# A nanobody interface on a LuxR-type helix-turn-helix domain

The target was an HTH luxR-type domain-containing protein from Eggerthellaceae, and the sequence used may represent only one domain of it.

Target sequence: MCGGGFARNAVDEAAAAYGLTPRERDVLALLLQGRDGMAIHRLLGISYNTVKTHLKHIYGKCGVASRQQLVSLVHGDSGLLSA

Starting nanobody (VHH, 126 residues): QVQLVESGGGLVQAGDSLRLSCAASGRGFRFYNYGWFRQALGKEREFVAVIFAVEGTTYYTDSVKGRFTISRDNAKNTVYLQMNSLKPEDTAVYYCARLSSPHPSGYDRPEDYAYWGQGTQVTVSS

This is the structural model for those sequences.
């Protein structure tokens, strides 16, 4: 399976399932590309505190406590470590 | 919006095994949480098992622990209930359901669930 097209679909499906706002979806997409909060702040042109607030809301809405759990959830079983 | 269709029910003997399937329609299956309930004649619908999207975490009612296994196949949009060592007291209509919230305050009451299948009858004779 190709990863790129599935990643974009997965973000949109996660946003629908968890009720993410459009901005929260944008933050999620960048986080899953490997960007940290400082990069996200610059790329979206919003304050770092605003990024932190979006991340808090994303974590709460998705029911996860870590970036690793979030990545595994959005990418499904393909995001779980086989080891 | 979402539809859940159970299958795999039937008449079996005590000690037999049976696997129920629940096909879910719609997109985003892997992000939702699913449970199985059962309703014996003259009884209220009771919780059997639940599987969560996050970490694949499962919970079971005490009477089925060690005998029943809930699982999911995200590629097939399907939830399963493997029922081993069946007993006459397992006789019921079995329902697949989807939790209303991705992180609800509870999972073991029917009111925690927004969508329900039509049910499939499981009958276990002695």
């Amino acid at each position: 399976m190709c990863g790129g097209g599935f990643a974009r679909n997965a973000v949109d499906e996660a946003a629908a399932a968890y009720g993410l706002t459009p901005r929260e979806r944008d933050v999620l997409a960048l986080l899953l590309q490997g960007r940290d909060g400082m990069a996200i702040h610059r790329l979206l042109g919003i304050s770092y505190n605003t990024v932190k607030t979006h991340l808090k809301h994303i974590y709460g809405k998705c029911g996860v406590a870590s970036r690793q759990q979030l990545v595994s959830l959005v990418h499904g079983d393909s995001g779980l470590l086989s080891a | 919006q979402v539809q859940l269709v159970e299958s795999g029910g039937g008449l079996v003997q005590a000690g037999d095994s049976l696997r129920l399937s629940c096909a879910a329609s719609g997109r985003g299956f892997r992000f939702y949480n699913y449970g199985w309930f059962r309703q014996a004649l003259g009884k209220e619908r009771e919780f059997v098992a639940v599987i969560f999207a996050v970490e694949g975490t499962t919970y079971y009612t005490d009477s089925v622990k060690g005998r029943f296994t809930i699982s999911r196949d995200n590629a097939k949009n399907t939830v399963y209930l493997q029922m081993n060592s069946l007993k006459p007291e397992d006789t019921a209509v079995y329902y697949c359901a989807r939790l209303s919230s991705p992180h609800p305050s509870g999972y073991d009451r029917p009111e925690d669930y927004a969508y329900w299948g039509q049910g499939t009858q499981v009958t276990v004779s002695s």

The site had two parts. One was a helical surface carrying the target's E13, A14, A17 and Y18. The other ran from the helix bearing G60 to C62, through a loop at G63 to A65, into a helix presenting Q69, L73 and V74. Residues are numbered sequentially along each chain, not by an antibody scheme. All structures and outcomes described here were computed, and none was measured in an assay.

In the starting model, F31 of the binder's CDR1 lay against the target's E13, A14, A17, Y18, L73 and V74, and its backbone hydrogen-bonded to Y18. Nearby, binder R27 touched E13, R30 hydrogen-bonded to the backbone of V74, and Y32 rested on A17. In CDR2, V54 met the target's V64 and L73. In CDR3, P102 touched target Y18, while H103 lay against K61 and G63 and hydrogen-bonded to the backbone of G60 and K61. Each mutant was made from, and compared with, the best design so far.

## Binder position 32 and target A17

The CDR1 mutation Y32→F ranked higher than the starting design and became the best design so far. Phenylalanine kept the contact with target A17, whose methyl group offers nothing for a hydroxyl to bond with, so a plain ring may have suited it better. The interface also shifted elsewhere. Binder R30 gained a salt bridge with target E13 and binder V54 reached Q69, while the contacts of F31 with V74 and of V54 with V64 were lost, as was the H103 hydrogen bond to G60. The gain could therefore have been partly indirect.

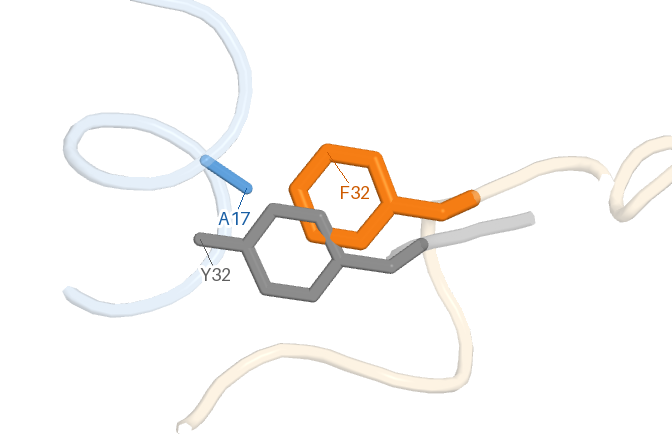
Y32→F beside target A17, with the old side chain in gray, the new one in orange and target residues in blue. Only one of the repeated predictions is pictured each time, with dashes for its possible hydrogen bonds; the discussion ignores those that don't recur across predictions.

F32→W was predicted to be damaging. Whereas phenylalanine had rested on target A17, the tryptophan mutant could not be placed reliably on the target. The larger indole may have been too bulky for this position, although there were no dependable contacts to confirm it.

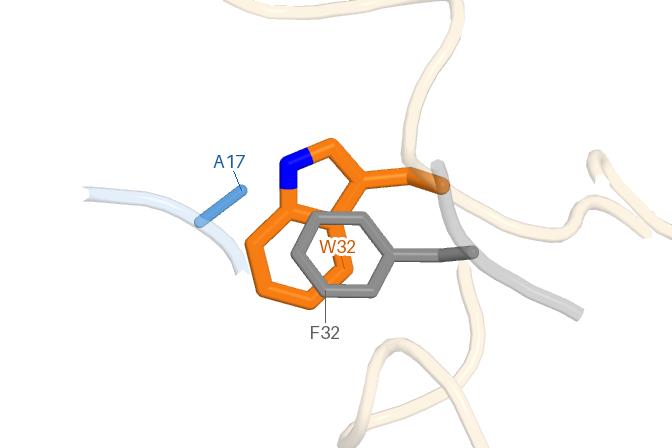
The F32→W mutation and target A17.

F32→L also ranked lower, and its position on the target was likewise uncertain. Leucine is hydrophobic but smaller than phenylalanine and not flat, which suggested that nonpolar character alone was not enough beside target A17. F32 was retained.

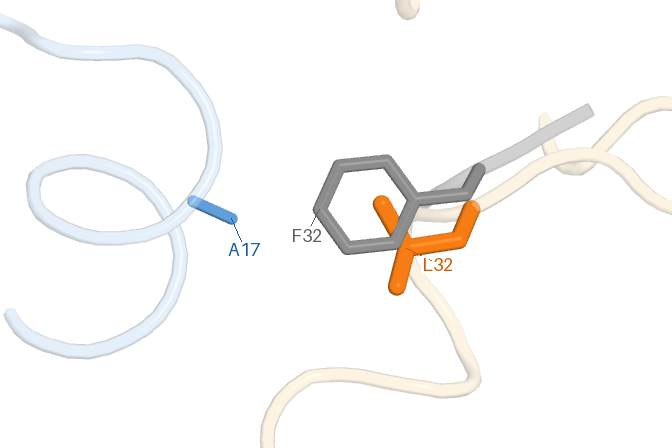
The F32→L mutation and target A17.

## Contacts across the three CDRs

The CDR1 double mutant R30→F, F31→E ranked far worse and yielded no trustworthy complex. Binder R30 had supplied the salt bridge to target E13 and a hydrogen bond to the V74 backbone, neither of which a phenyl ring can make. F31 had covered a largely nonpolar patch including the target's A14, A17, Y18 and L73, and glutamate would bring a negative charge to that patch, close to E13. Either change could have accounted for the result.

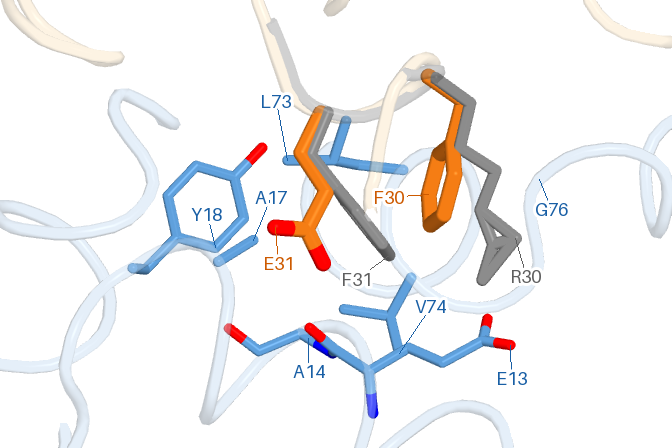
R30→F and F31→E laid onto the earlier design's pose, with target residues including E13, A17, Y18, L73 and V74.

Combining E55→S in CDR2 with H103→I in CDR3 was predicted to be very harmful. In the best design so far, binder E55 lay against target Q69 and hydrogen-bonded to it, and H103 touched G63. The mutant had no well-defined binding mode. Serine may have been too short to reach Q69, and isoleucine replaced a flat polar ring with a branched hydrocarbon, but their effects could not be separated.

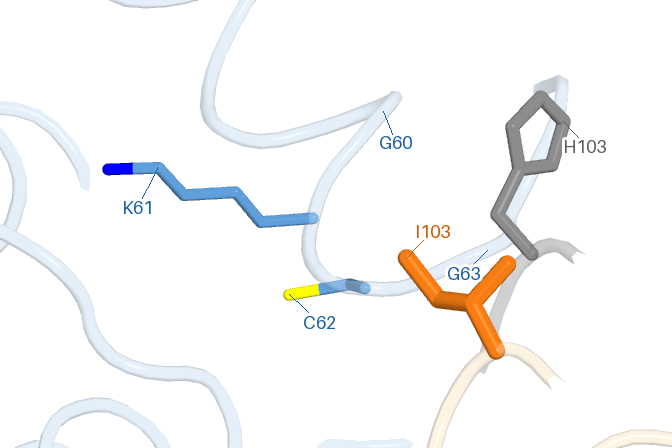
H103→I near target residues G60, K61, C62 and G63.

Back in CDR1, F32→I ranked much lower. The contact with target A17 gave way to a model in which the nanobody had no reliable placement. Isoleucine branches close to the backbone and lacks an aromatic face. Taken with tyrosine, tryptophan and leucine, it suggested that position 32 favored a single, unsubstituted aromatic ring.

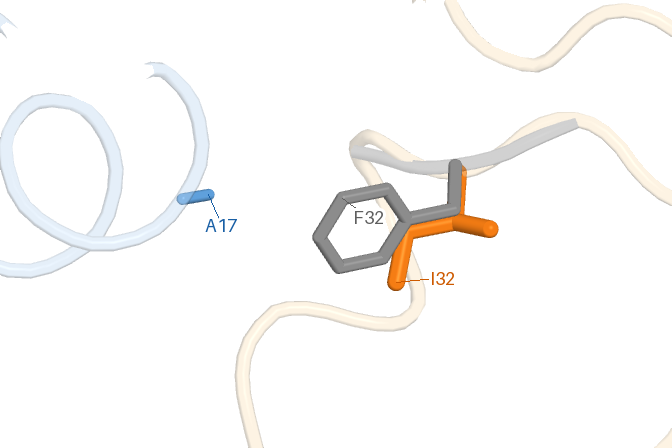
F32→I laid onto the earlier design's pose beside target A17.

D112→E, in CDR3, was predicted to be advantageous and was carried forward. Neither residue made a persistent contact with the target, and the mutation kept the charge while adding one methylene group. The only contact gained was some way off, where binder V54 again met target V64. A small change in loop conformation was possible, but the contacts did not explain the improvement.

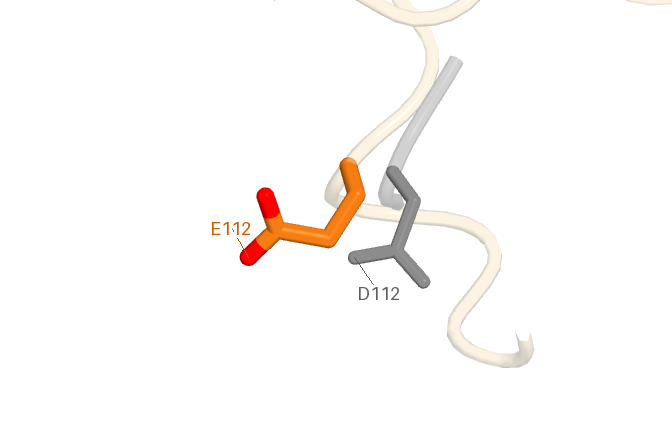
D112→E, with no target residue close enough to be drawn.

The mutant carrying F31→L in CDR1 and V54→I in CDR2 ranked far below this new best design. Binder F31 had spanned the target surface from E13 and Y18 to L73, and V54 had fitted against V64, Q69 and L73. With both replaced, no convincing arrangement was predicted. Leucine may have covered too little of the patch, or the extra carbon of isoleucine may have crowded its neighbors.

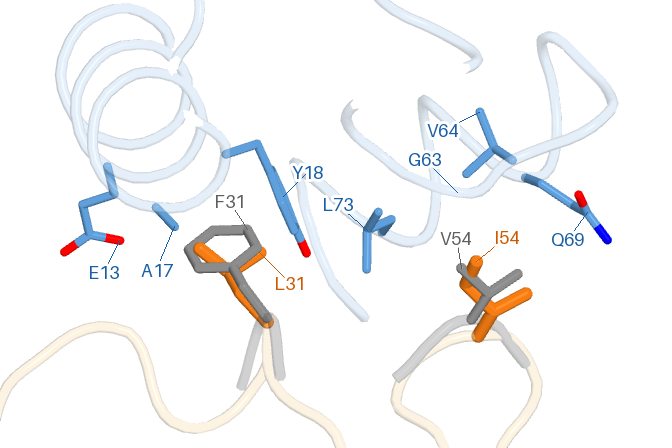
F31→L and V54→I among target residues including E13, A17, Y18, V64, Q69 and L73.

Pairing F31→Y with V54→I was also predicted to be severely damaging, and again left the binding mode unresolved. Tyrosine preserved the ring but added a hydroxyl at a position facing mostly nonpolar target surface. Because both double mutants contained V54→I, that mutation could have caused both losses, and neither mutant showed that position 31 strictly required phenylalanine.

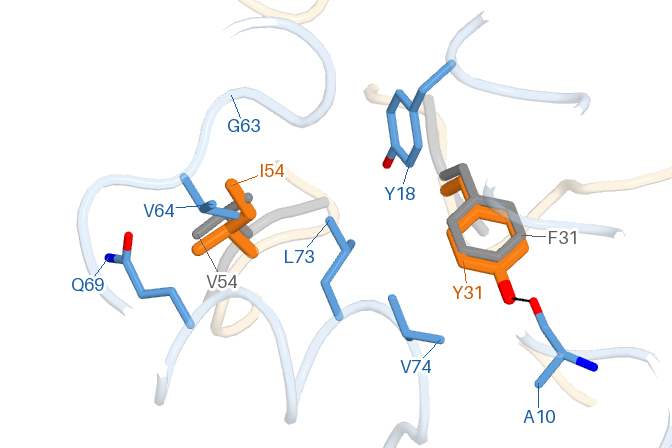
F31→Y and V54→I among target residues including Y18, V64, Q69, L73 and V74.

E55→D together with H103→I ranked worse. The shorter aspartate kept the hydrogen bond to target Q69 but lost the close packing that glutamate had made with it. Binder I103 rested against target G63, where histidine had only grazed G60 and G63, while the neighboring P102 lost its own contact with G63. The loss was milder than with serine at position 55, consistent with some value in the Q69 hydrogen bond, although the two mutants came from different parent designs and neither isolated it.

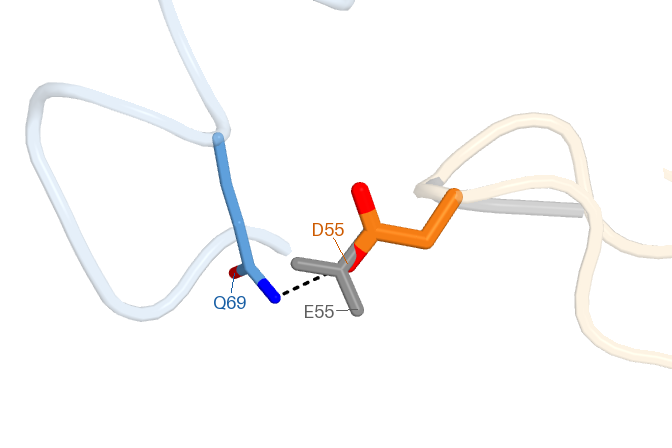
The E55→D mutation beside target Q69.

## CDR1 and CDR2 around target L73

The single CDR1 mutation R30→N was predicted to be harmful. In the best design so far, arginine bridged the two parts of the site, forming a salt bridge with target E13 and hydrogen bonds to the backbone of L73 and V74. Asparagine made no lasting target contact. It can donate hydrogen bonds, but it is short and neutral, so reach and positive charge probably mattered here.

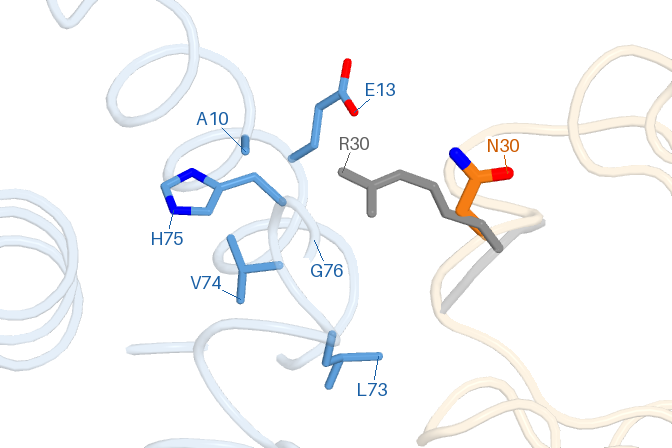
R30→N near target residues including E13, L73, V74 and H75.

In CDR2, A53→Y ranked far lower. Alanine had only brushed target L73, and the tyrosine mutant could not be positioned with confidence. A light contact evidently did not guarantee spare room: the large ring may have collided with the target or displaced the adjoining binder residues.

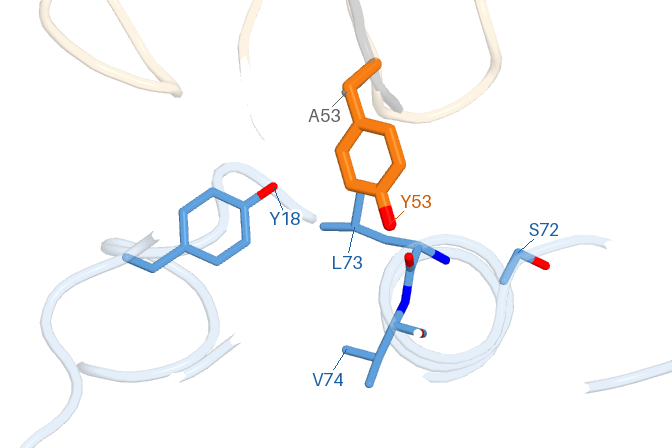
A53→Y laid onto the earlier design's pose, with target Y18, S72, L73 and V74.

For R30→Y the prediction was strongly damaging, and no stable placement emerged. Tyrosine could not replace the salt bridge to target E13, and its rigid ring was poorly suited to reproducing arginine's bonds to the L73 and V74 backbone. Every replacement tried at position 30 had removed the positive charge and ranked lower, supporting a preference for arginine.

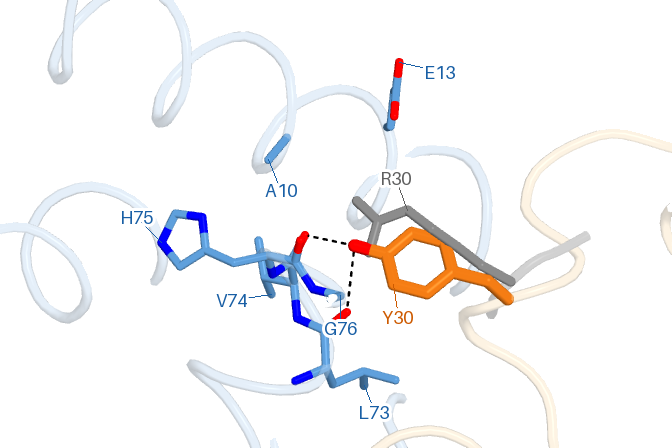
R30→Y near target residues including E13, L73, V74 and H75.

## CDR3 and the target loop at G63

P102→Y ranked much worse than the best design so far. Binder P102, by then nestled against target C62 and G63, gave way to a tyrosine that lay against Y18 and hydrogen-bonded to the backbone of A17. These new interactions apparently did not compensate for leaving C62 and G63, or for losing proline's restraint on the CDR3 backbone.

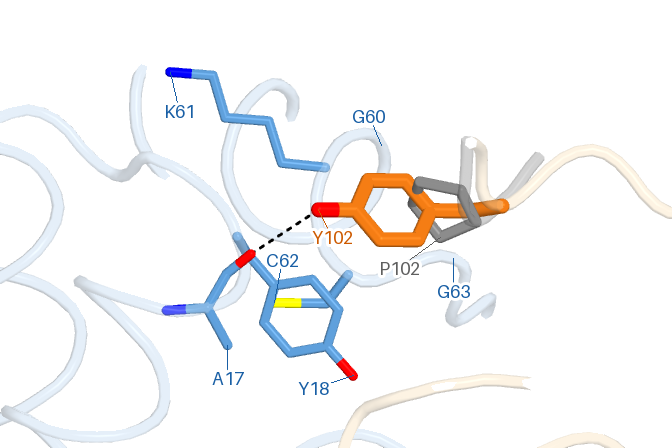
P102→Y with target A17, Y18 and G60 to G63.

P102→I was predicted to be harmful as well, though less so than tyrosine. Isoleucine also exchanged target C62 and G63 for Y18, and binder R30 lost its hydrogen bond to the L73 backbone. Both replacements thus suggested that a compact, rigid residue held this part of CDR3 in a more favorable position.

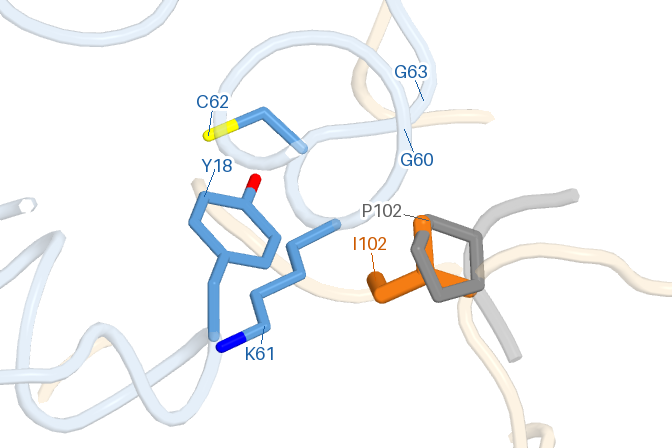
P102→I with target Y18 and G60 to G63.

The CDR3 double mutant H103→W, E112→Y ranked higher and was adopted. Where histidine had made only glancing contact, binder W103 lay against the target's G60, G63 and V64 and hydrogen-bonded to the G60 backbone. Glycines leave the main chain exposed, which can suit a broad, flat indole with an NH donor. Y112, like the glutamate before it, had no consistent target contact, and binder V54 lost its contact with V64. Tryptophan offered the more visible explanation, but neither mutation was tested alone, so the gain belonged to the pair.

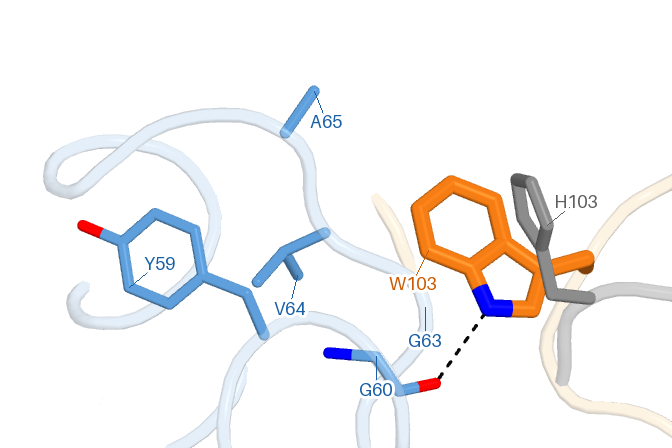
H103→W with target Y59, G60, G63, V64 and A65.

## The resulting interface

This double mutant was the best design overall. It differed from the starting nanobody by Y32→F, H103→W and D112→Y, the last reached by way of glutamate. It ranked far higher than the start, and its interface was predicted with moderate confidence.

Final sequence: QVQLVESGGGLVQAGDSLRLSCAASGRGFRFFNYGWFRQALGKEREFVAVIFAVEGTTYYTDSVKGRFTISRDNAKNTVYLQMNSLKPEDTAVYYCARLSSPWPSGYDRPEYYAYWGQGTQVTVSS

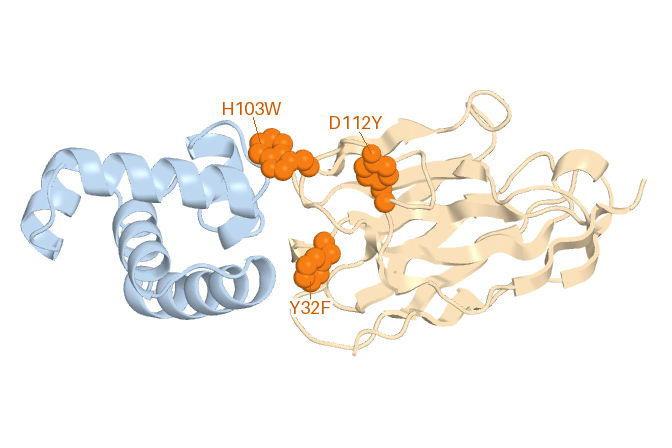
The final complex, with the target in pale blue, the binder in pale orange and the side chains that differ from the start as orange spheres.

In CDR1, the predictions favored a long, positive side chain at position 30, where arginine linked target E13 to the backbone of L73 and V74, and a plain phenyl ring at 32 against A17. Between them, F31 covered the largely nonpolar patch around target A14, A17, Y18 and L73. In CDR2, they favored a small residue at 53, with V54 against target Q69 and L73 and E55 hydrogen-bonded to Q69. In CDR3, they favored proline at 102 against target C62 and G63, and tryptophan at 103 over G60, G63 and V64, accompanied by Y112 outside the interface. The evidence for positions 31, 54, 55 and 103 came only from paired mutations and was less decisive.

The changes to avoid, on these predictions, were neutral replacements for R30, aliphatic or larger aromatic residues at 32, and bulkier side chains at 53 or 102. Altering F31 together with V54, or shortening E55 while placing isoleucine at 103, was also disfavored.